Engineer: This site on the DUF4291 domain-containing protein mixes arginines and lysines with aromatic rings and exposed backbone, so a binder has to accommodate charged, greasy and polar groups side by side.

The target sequence is: MEKKICASYTENSIRVYQAYNNKVAEECLKLGTFGESFKMERMTWIKPSFLWMMYRCGWGKKENQERVLAIDISRNGFEEMLSNVVLSTYSEKVYKSHENWKFQLKTSNVRCQWDPERDIYGNKLDRRSIQIGLQGEMVYKYVNNLILNIEDMTNKVSKWSKDIRDKKLDFKELPVENEYYVDNLIKEKLGMSI

The starting design, a 90-residue minibinder, is: MSEEEKKKMEKKIKLIRKYFYLIMKQFPEKERKDLEKNFEKFMKVLEEKMSLEAAEAVLKSMPEDHRDILNQLLYGDEDEYQDLLDWYLF

Computed backbone of the complex, before any changes:
Amino acid sequence: MEKKICASYTENSIRVYQAYNNKVAEECLKLGTFGESFKMERMTWIKPSFLWMMYRCGWGKKENQERVLAIDISRNGFEEMLSNVVLSTYSEKVYKSHENWKFQLKTSNVRCQWDPERDIYGNKLDRRSIQIGLQGEMVYKYVNNLILNIEDMTNKVSKWSKDIRDKKLDFKELPVENEYYVDNLIKEKLGMSI
Amino acid sequence: MSEEEKKKMEKKIKLIRKYFYLIMKQFPEKERKDLEKNFEKFMKVLEEKMSLEAAEAVLKSMPEDHRDILNQLLYGDEDEYQDLLDWYLF
Repeated sequence: MEKKICASYTENSIRVYQAYNNKVAEECLKLGTFGESFKMERMTWIKPSFLWMMYRCGWGKKENQERVLAIDISRNGFEEMLSNVVLSTYSEKVYKSHENWKFQLKTSNVRCQWDPERDIYGNKLDRRSIQIGLQGEMVYKYVNNLILNIEDMTNKVSKWSKDIRDKKLDFKELPVENEYYVDNLIKEKLGMSI
Repeated sequence: MSEEEKKKMEKKIKLIRKYFYLIMKQFPEKERKDLEKNFEKFMKVLEEKMSLEAAEAVLKSMPEDHRDILNQLLYGDEDEYQDLLDWYLF
């Protein structure tokens, strides 16, 4: 299955998604970054794919994921994350031994998982969607330095979910995502084809 | 395999079963049956062989998302299992 990063991005920013309960989301929207209800000591996952986020949060219907946030972060920060990544699964193409991989997994602040991309109905597609897990210093940097803008997508998600049920969704309304290109060193760390 | 290594593996197997079922609950009901079927196939080998490598070899025949969950359970510890569960919860 093809591993590509698809995202909404500009020259300077890339959009990622997260979903939380009302308390975490309202603090985040008020402050322009995550506040006291956000758990800095736990791994947090960011997802460039809108439809993967919708699959995960059930279009905002899953408990504690009722609020959907689009978070624009610096592209330099995103690429720093990718430069430090360790895959969630051992890959002999990427790691020289299980022991080396386990050591990196335990000491890295950035984790990557590739899952099947999803369509609007939650069906698996033939390509992969990237998820990035942040912990330790990287989550601190994310919260304090990397966030450029936050959009509350909750009402849009609710509307689109209804339009899907009513078979009247205009697909042009959904976020437009394009291939996000990374250099060959990052591709090797992510297990992507060169 | 020493008795100490065997006891550690048995403890790990119990934790893997515990966290797998917590994670499976986070999946849509229509996807749970296939995930559980693959889990039991994987656990049968892990329990019979008491070998991480033997269990990992079974994963190659599975869908990548199933393989990724089970691989993280196979090579993680309880703190990493909680992080994995949190990913499905949040």

Analyst: Structures and binding changes alike come from a model's assessment of each variant, not from measurement. Each set of binder swaps is compared with the working design, the best so far.

Engineer: What happens with Phe90 to Gln, at the binder's C-terminus?

Analyst: It gives a large predicted gain and enters the working design. Phe90 only grazes the target's Gln65. Gln90 rests against target Trp45 and hydrogen-bonds to the target backbone at Met43 and Trp45, while its own backbone bonds to target Lys47 and Gln65. An amide can satisfy backbone groups as a phenyl ring cannot, which probably helps here, although the pose also shifts.

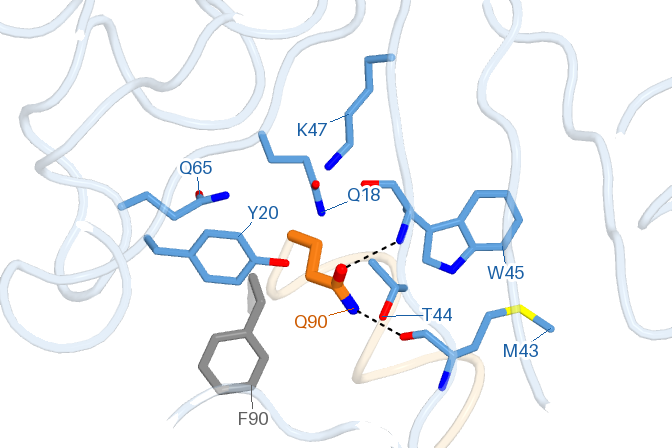
Phe90 to Gln near target Met43, Trp45, Lys47 and Gln65, with the old side chain gray, the new one orange and target residues blue. In every panel, a dashed line is a polar contact in that particular model; some don't hold up in repeat predictions, and the text doesn't count them.

Engineer: How about Lys30 to Met and Glu31 to Leu in helix 2, with Glu80 to Asp in helix 5?

Analyst: The calculation disfavors that design. Glu31 forms a salt bridge with target Arg118 and a hydrogen bond with target Tyr55, and leucine can make neither. Lys30 and Glu80 have little contact to lose, so position 31 is the likeliest cause, though it is not isolated.

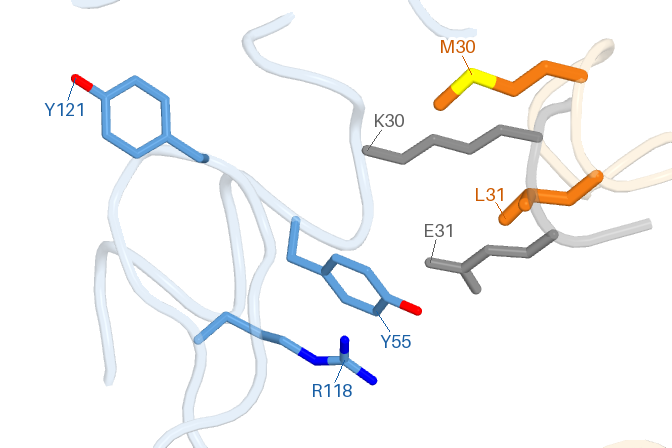
Glu31 to Leu and Lys30 to Met, with target Tyr55, Arg118 and Tyr121.

Engineer: And Lys30 to Glu, Ala57 to Phe in helix 3, and Glu64 to Asp in helix 4?

Analyst: The modelled interface deteriorates sharply. Neither Glu30 nor Phe57 holds a lasting contact with the target, and Asp64 keeps the salt bridge to target Arg128. The contacts do not explain this loss.

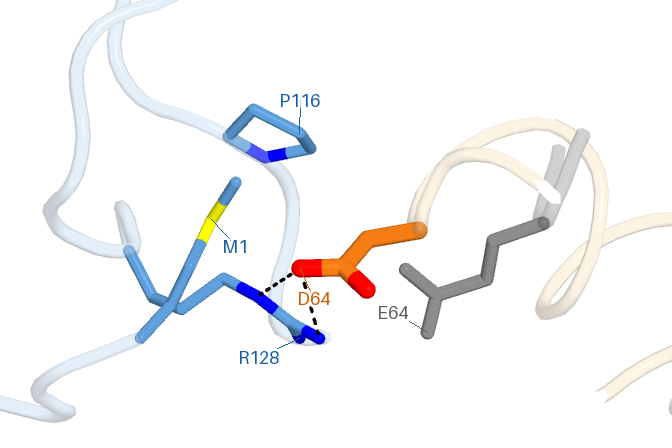
Glu64 to Asp, with target Met1, Pro116 and Arg128.

Engineer: What about Glu31 to Phe, with Asp86 to Gln and Trp87 to Asp in helix 5?

Analyst: That is a large predicted loss. The swaps remove the acids paired with target Arg118 and Arg42, plus a ring lying against target Trp45, Trp52 and their neighbors. The binder cannot be placed reliably, so its new contacts are unknown.

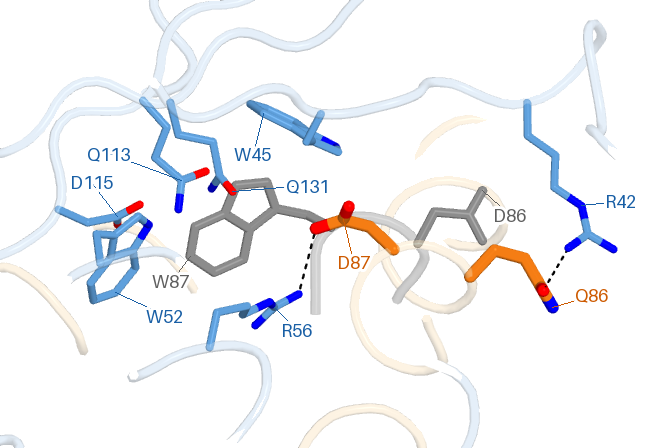
Trp87 to Asp and Asp86 to Gln, with target Arg42, Trp45 and Trp52.

Engineer: Suppose the swaps are Lys6 to Glu in helix 1, Gln72 to Glu in helix 4, and Gln90 to Phe.

Analyst: They are predicted to be strongly deleterious. Positions 6 and 72 have no stable target contact before or after. Phe90 leans on target Arg42 but gives up the bonds to the target backbone at Met43 and Trp45, plausibly the main cost.

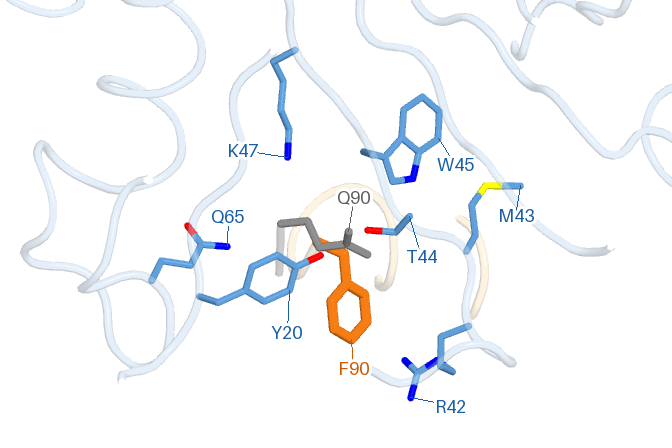
Gln90 to Phe, with target Arg42, Met43, Trp45 and Lys47.

Engineer: What of Gln82 to Asp in helix 5, Trp87 to Ser and Gln90 to Phe?

Analyst: The modelled interface improves, and all three join the working design. Ser87 still touches target Trp45, hydrogen-bonds to target Gln113, and adds a backbone bond to target Gln131. Asp82 leaves target Arg42, which Phe90 now touches. The pose shifts, bringing binder Glu64 and Asp65 against target Arg128 and Pro116. A smaller residue at 87 may let the binder settle differently and offset the loss of Gln90, but no swap is isolated.

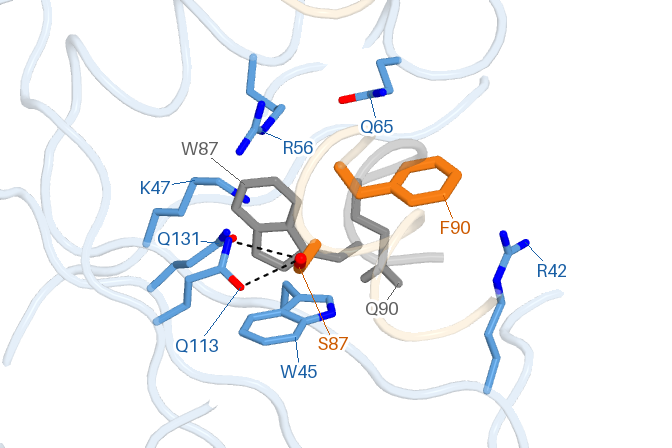
Gln90 to Phe and Trp87 to Ser, with target Arg42, Trp45, Gln113 and Gln131.

Engineer: How does the design fare with Phe27 to Val in a loop, Glu31 to Trp, and Asp68 to Leu in helix 4?

Analyst: It is heavily disfavored by the calculation, with no dependable placement on the target. Glu31 and Asp68 pair with target Arg118 and Arg128 in the working design. Hydrophobic replacements cannot balance those charges, which may matter more than trimming the lightly engaged Phe27.

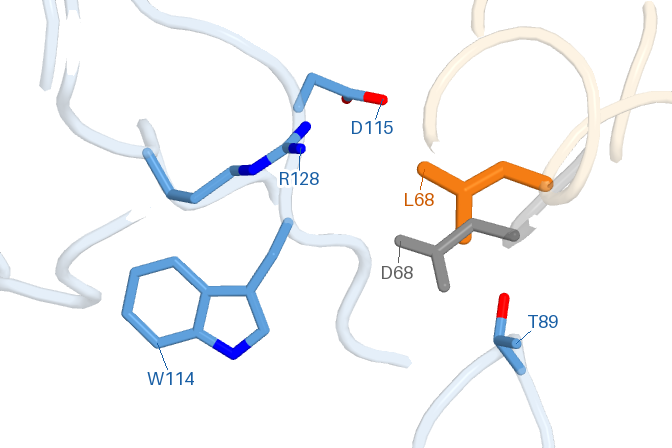
Asp68 to Leu, with target Thr89 and Arg128.

Engineer: And Asp65 to Thr alone, in helix 4?

Analyst: A predicted loss. Threonine still sits against target Pro116 but cannot keep the salt bridge to target Lys124. That suggests the charge contributes something beyond filling the space.

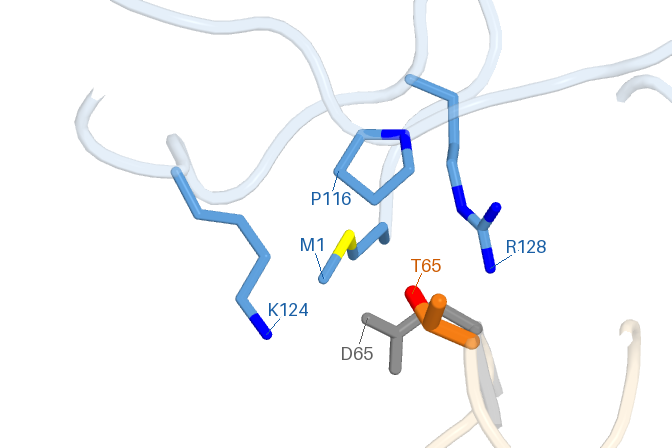
Asp65 to Thr, with target Pro116 and Lys124.

Engineer: What does Phe90 to Gln do in this working design?

Analyst: It is predicted to be about neutral, so Phe90 stays. Glutamine again bonds to the target backbone at Met43 and Trp45, but the ring's contacts with target Arg42 and Gln65 go, as does a backbone bond to target Arg56. Phenylalanine is better seated here than in the starting design, which may make the trade even.

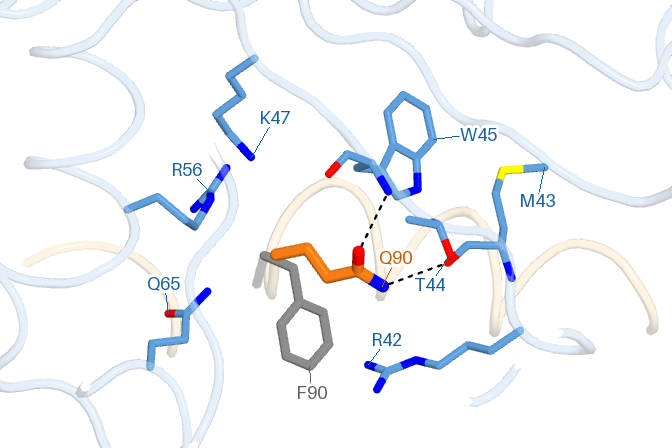
Phe90 to Gln, with target Arg42, Met43, Trp45 and Gln65.

Engineer: Consider Glu31 to Asp, Asp68 to Glu and Gln72 to His.

Analyst: The modelled interface deteriorates. Both acids keep their salt bridges, but Glu68 loses contact with target Thr89. Gln72 hydrogen-bonds to target Ser88, Thr89 and Gln113, whereas His72 reaches only the first. Binder Lys30 also nears the like charge of target Arg118, and salt bridges to target Lys106 disappear. Conserving charge apparently does not ensure the same fit.

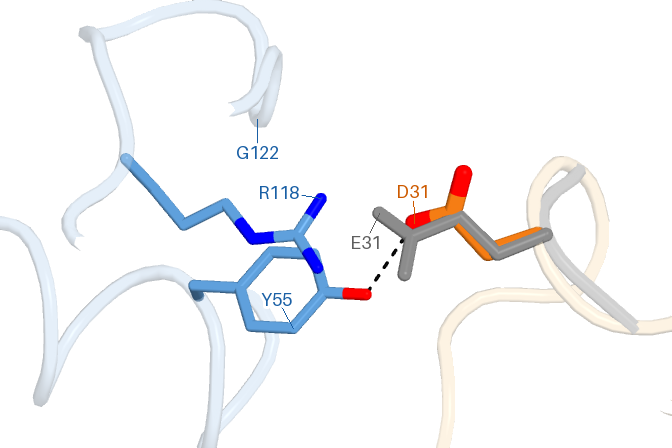
Glu31 to Asp near target Tyr55 and Arg118, with the old binder laid onto the new pose.

Engineer: What about Glu31 to Gln by itself?

Analyst: The calculation disfavors it. Gln31 hydrogen-bonds to target Tyr55 but loses the salt bridge to target Arg118. Since the two side chains are nearly the same size, the missing charge is the probable cause.

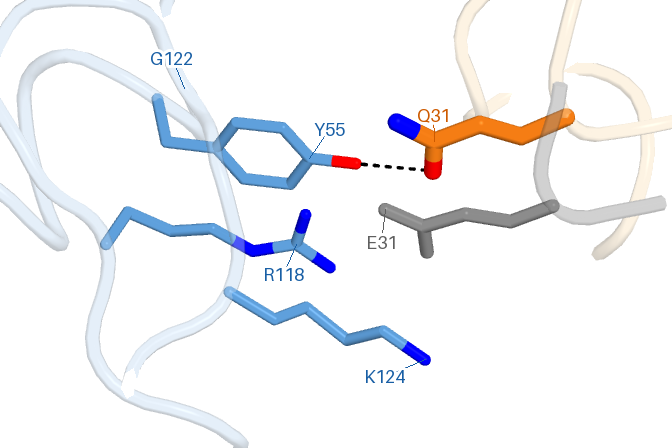
Glu31 to Gln, with target Tyr55 and Arg118.

Engineer: And Asn71 to Asp and Tyr75 to Leu in helix 4, with Asp77 to Val in the following loop?

Analyst: Together they bring a large predicted loss. Position 71 lets go of target Thr89 and the backbone of target Tyr90. Leu75 lies against target Trp101, Lys102 and Leu105, but lacks tyrosine's hydrogen bond to target His98. Val77 forfeits salt bridges to target Lys102 and Lys106. Greasy contact seems a poor substitute for this polar network, though the blame cannot be divided.

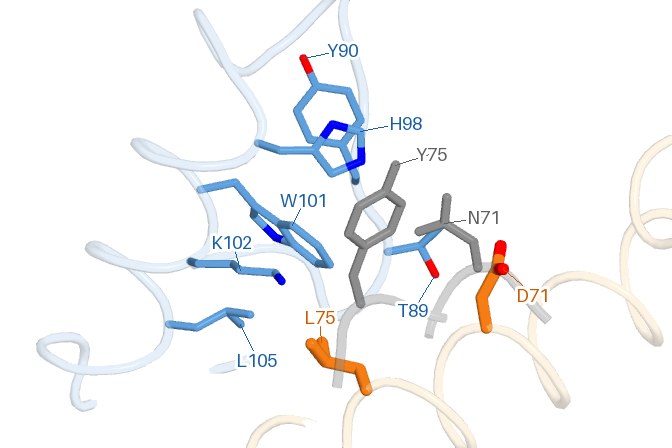
Tyr75 to Leu and Asn71 to Asp, with target Thr89, Tyr90, His98 and Trp101.

Engineer: How about Asp68 to Ala, Tyr75 to Trp, and Asp79 to Glu in helix 5?

Analyst: That combination is predicted to be strongly deleterious. Trp75 preserves the contacts with target His98 and Trp101, though not the backbone bond to target Lys102. Ala68 cannot pair with target Arg128, and Glu79 only brushes target Lys106, the salt-bridge partner of Asp79. The lost ion pairs may matter more than the larger ring.

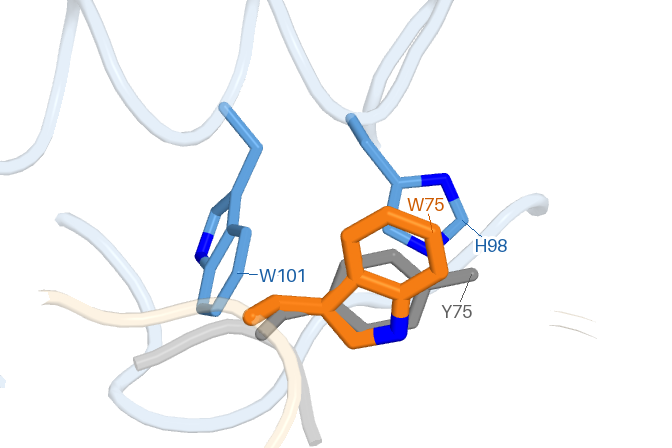
Tyr75 to Trp, with target His98 and Trp101.

Engineer: What follows from Glu31 to Asp, Glu56 to Ser in helix 3, and Asp68 to Glu?

Analyst: A predicted loss. Ser56 drops a hydrogen bond to target His98. The acids at 31 and 68 stay paired with their arginines, but Glu68 leaves target Thr89, and binder Gln72 loses its bonds to target Ser88 and Thr89. Both designs carrying Asp31 with Glu68 are disfavored, hinting that length matters at one or both positions.

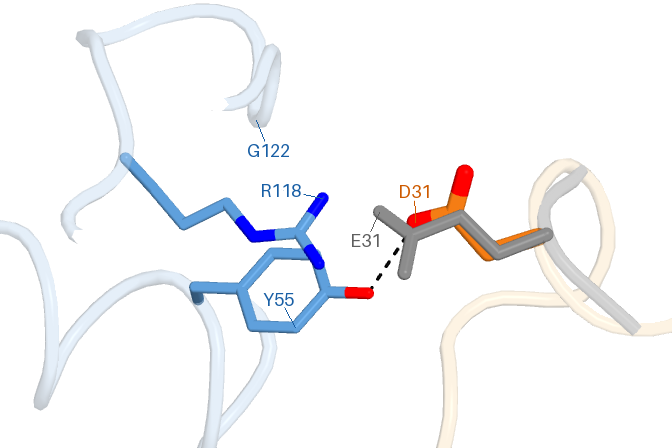
Glu31 to Asp near target Tyr55, Arg118 and Gly122, with the old binder overlaid on the new pose.

Engineer: Take Glu64 to Phe, Asp65 to Phe and Asp68 to Gln, all along helix 4.

Analyst: The modelled interface deteriorates. The rings keep contact with target Arg128 and Pro116, and Gln68 finds hydrogen bonds to target Asp115 and the backbone of target Trp114. These apparently fail to repay the lost salt bridges to target Lys124 and Arg128.

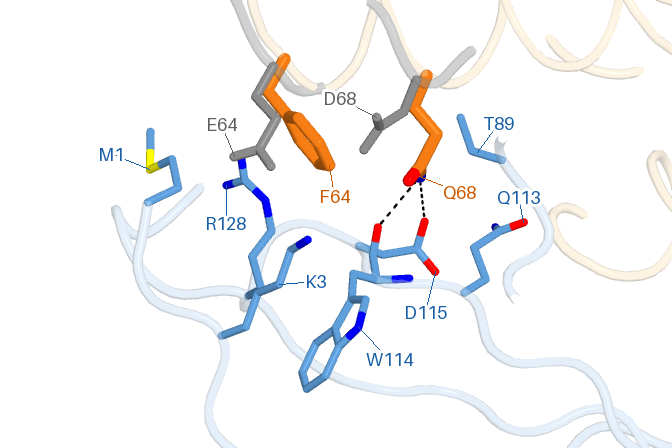
Glu64 to Phe and Asp68 to Gln, with target Trp114, Asp115 and Arg128.

Engineer: And Gly76 to Leu in the loop, Asp83 to Asn in helix 5, and Phe90 to Gln?

Analyst: The calculation favors this set, and it becomes the working design. Gly76 and Asp83 hardly reach the target, whereas Leu76 rests on target Trp101, and Asn83 meets target Met43 and bonds through its backbone to target Trp45. Gln90 regains its bonds to the target backbone. That swap alone is about neutral in the same background, so the gain probably involves Leu76, Asn83 or the combination.

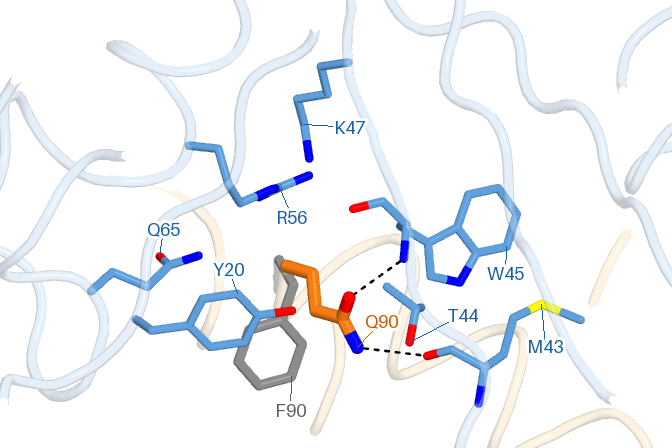
Phe90 to Gln, with target Met43, Trp45 and Lys47.

Engineer: What about Tyr75 to Asp, Ser87 to Asp, and Leu89 to Glu at the end of helix 5?

Analyst: They are predicted to be deleterious, despite new salt bridges from Asp87 to target Arg56 and from Glu89 to target Arg42. Asp87 sits near the like charge of target Asp115 and lacks serine's bond to target Gln113. Position 89 loses its backbone bonds to target Lys62 and Gln65, and Asp75 hydrogen-bonds to target His98 without tyrosine's packing there. Any of these could outweigh the new pairs.

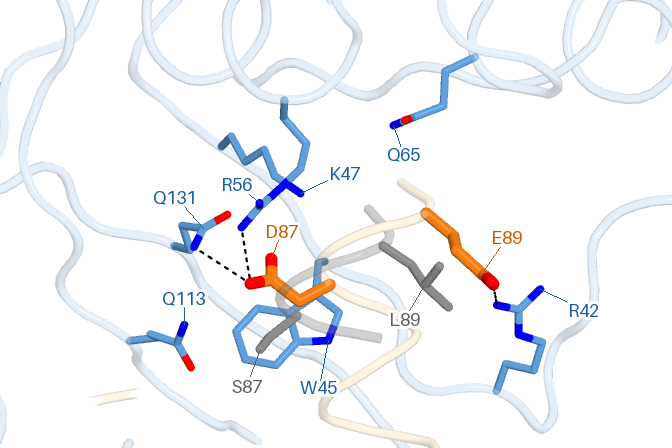
Ser87 to Asp and Leu89 to Glu, with target Arg42, Arg56, Gln65 and Gln113.

Engineer: How does Glu31 to Gln fare in this working design?

Analyst: It is a predicted loss. Gln31 keeps both the packing and the hydrogen bond with target Tyr55, giving up only the salt bridge to target Arg118. That strengthens the inference that this position needs a negative charge.

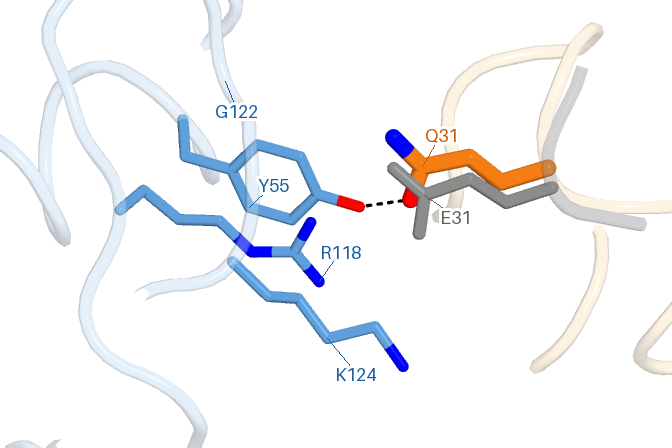
Glu31 to Gln, with target Tyr55, Arg118 and Lys124.

Engineer: Which design ranks highest overall?

Analyst: The one that differs from the start by Gly76 to Leu, Gln82 to Asp, Asp83 to Asn, Trp87 to Ser and Phe90 to Gln. It shows a large predicted gain over the start, and its interface is modelled with confidence.

Its sequence is: MSEEEKKKMEKKIKLIRKYFYLIMKQFPEKERKDLEKNFEKFMKVLEEKMSLEAAEAVLKSMPEDHRDILNQLLYLDEDEYDNLLDSYLQ

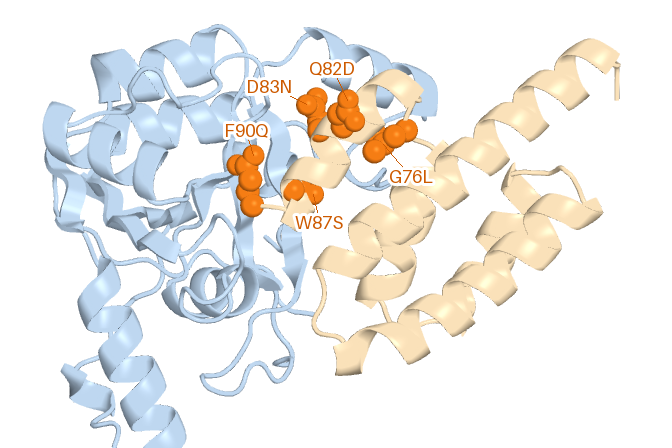
The whole final complex, with the target pale blue, the binder pale orange and side chains that differ from the start as orange spheres.

Engineer: So what does this target want from a binder?

Analyst: The predictions favor acids placed against its basic residues. Single swaps support binder Glu31 facing target Arg118 and binder Asp65 facing target Lys124. Grouped swaps and contacts suggest the same for binder Glu64 and Asp68 at target Arg128, Asp77 at target Lys102 and Lys106, and Asp86 at target Arg42.

In the binder's middle contact region, they favor a hydrogen-bonding Gln72, an aromatic Tyr75 against target His98 and Trp101, and a hydrophobic Leu76 beside it. Around target Trp45, they favor neutral polar binder residues: Asn83, a small Ser87, and Gln90. Of these, only Gln90 is tested alone, and its benefit depends on the surrounding design.

The things to avoid are neutralizing the paired acids, trading polar networks for greasy contact, assuming Asp and Glu are interchangeable, and adding acid at binder position 87, close to the target's own Asp115.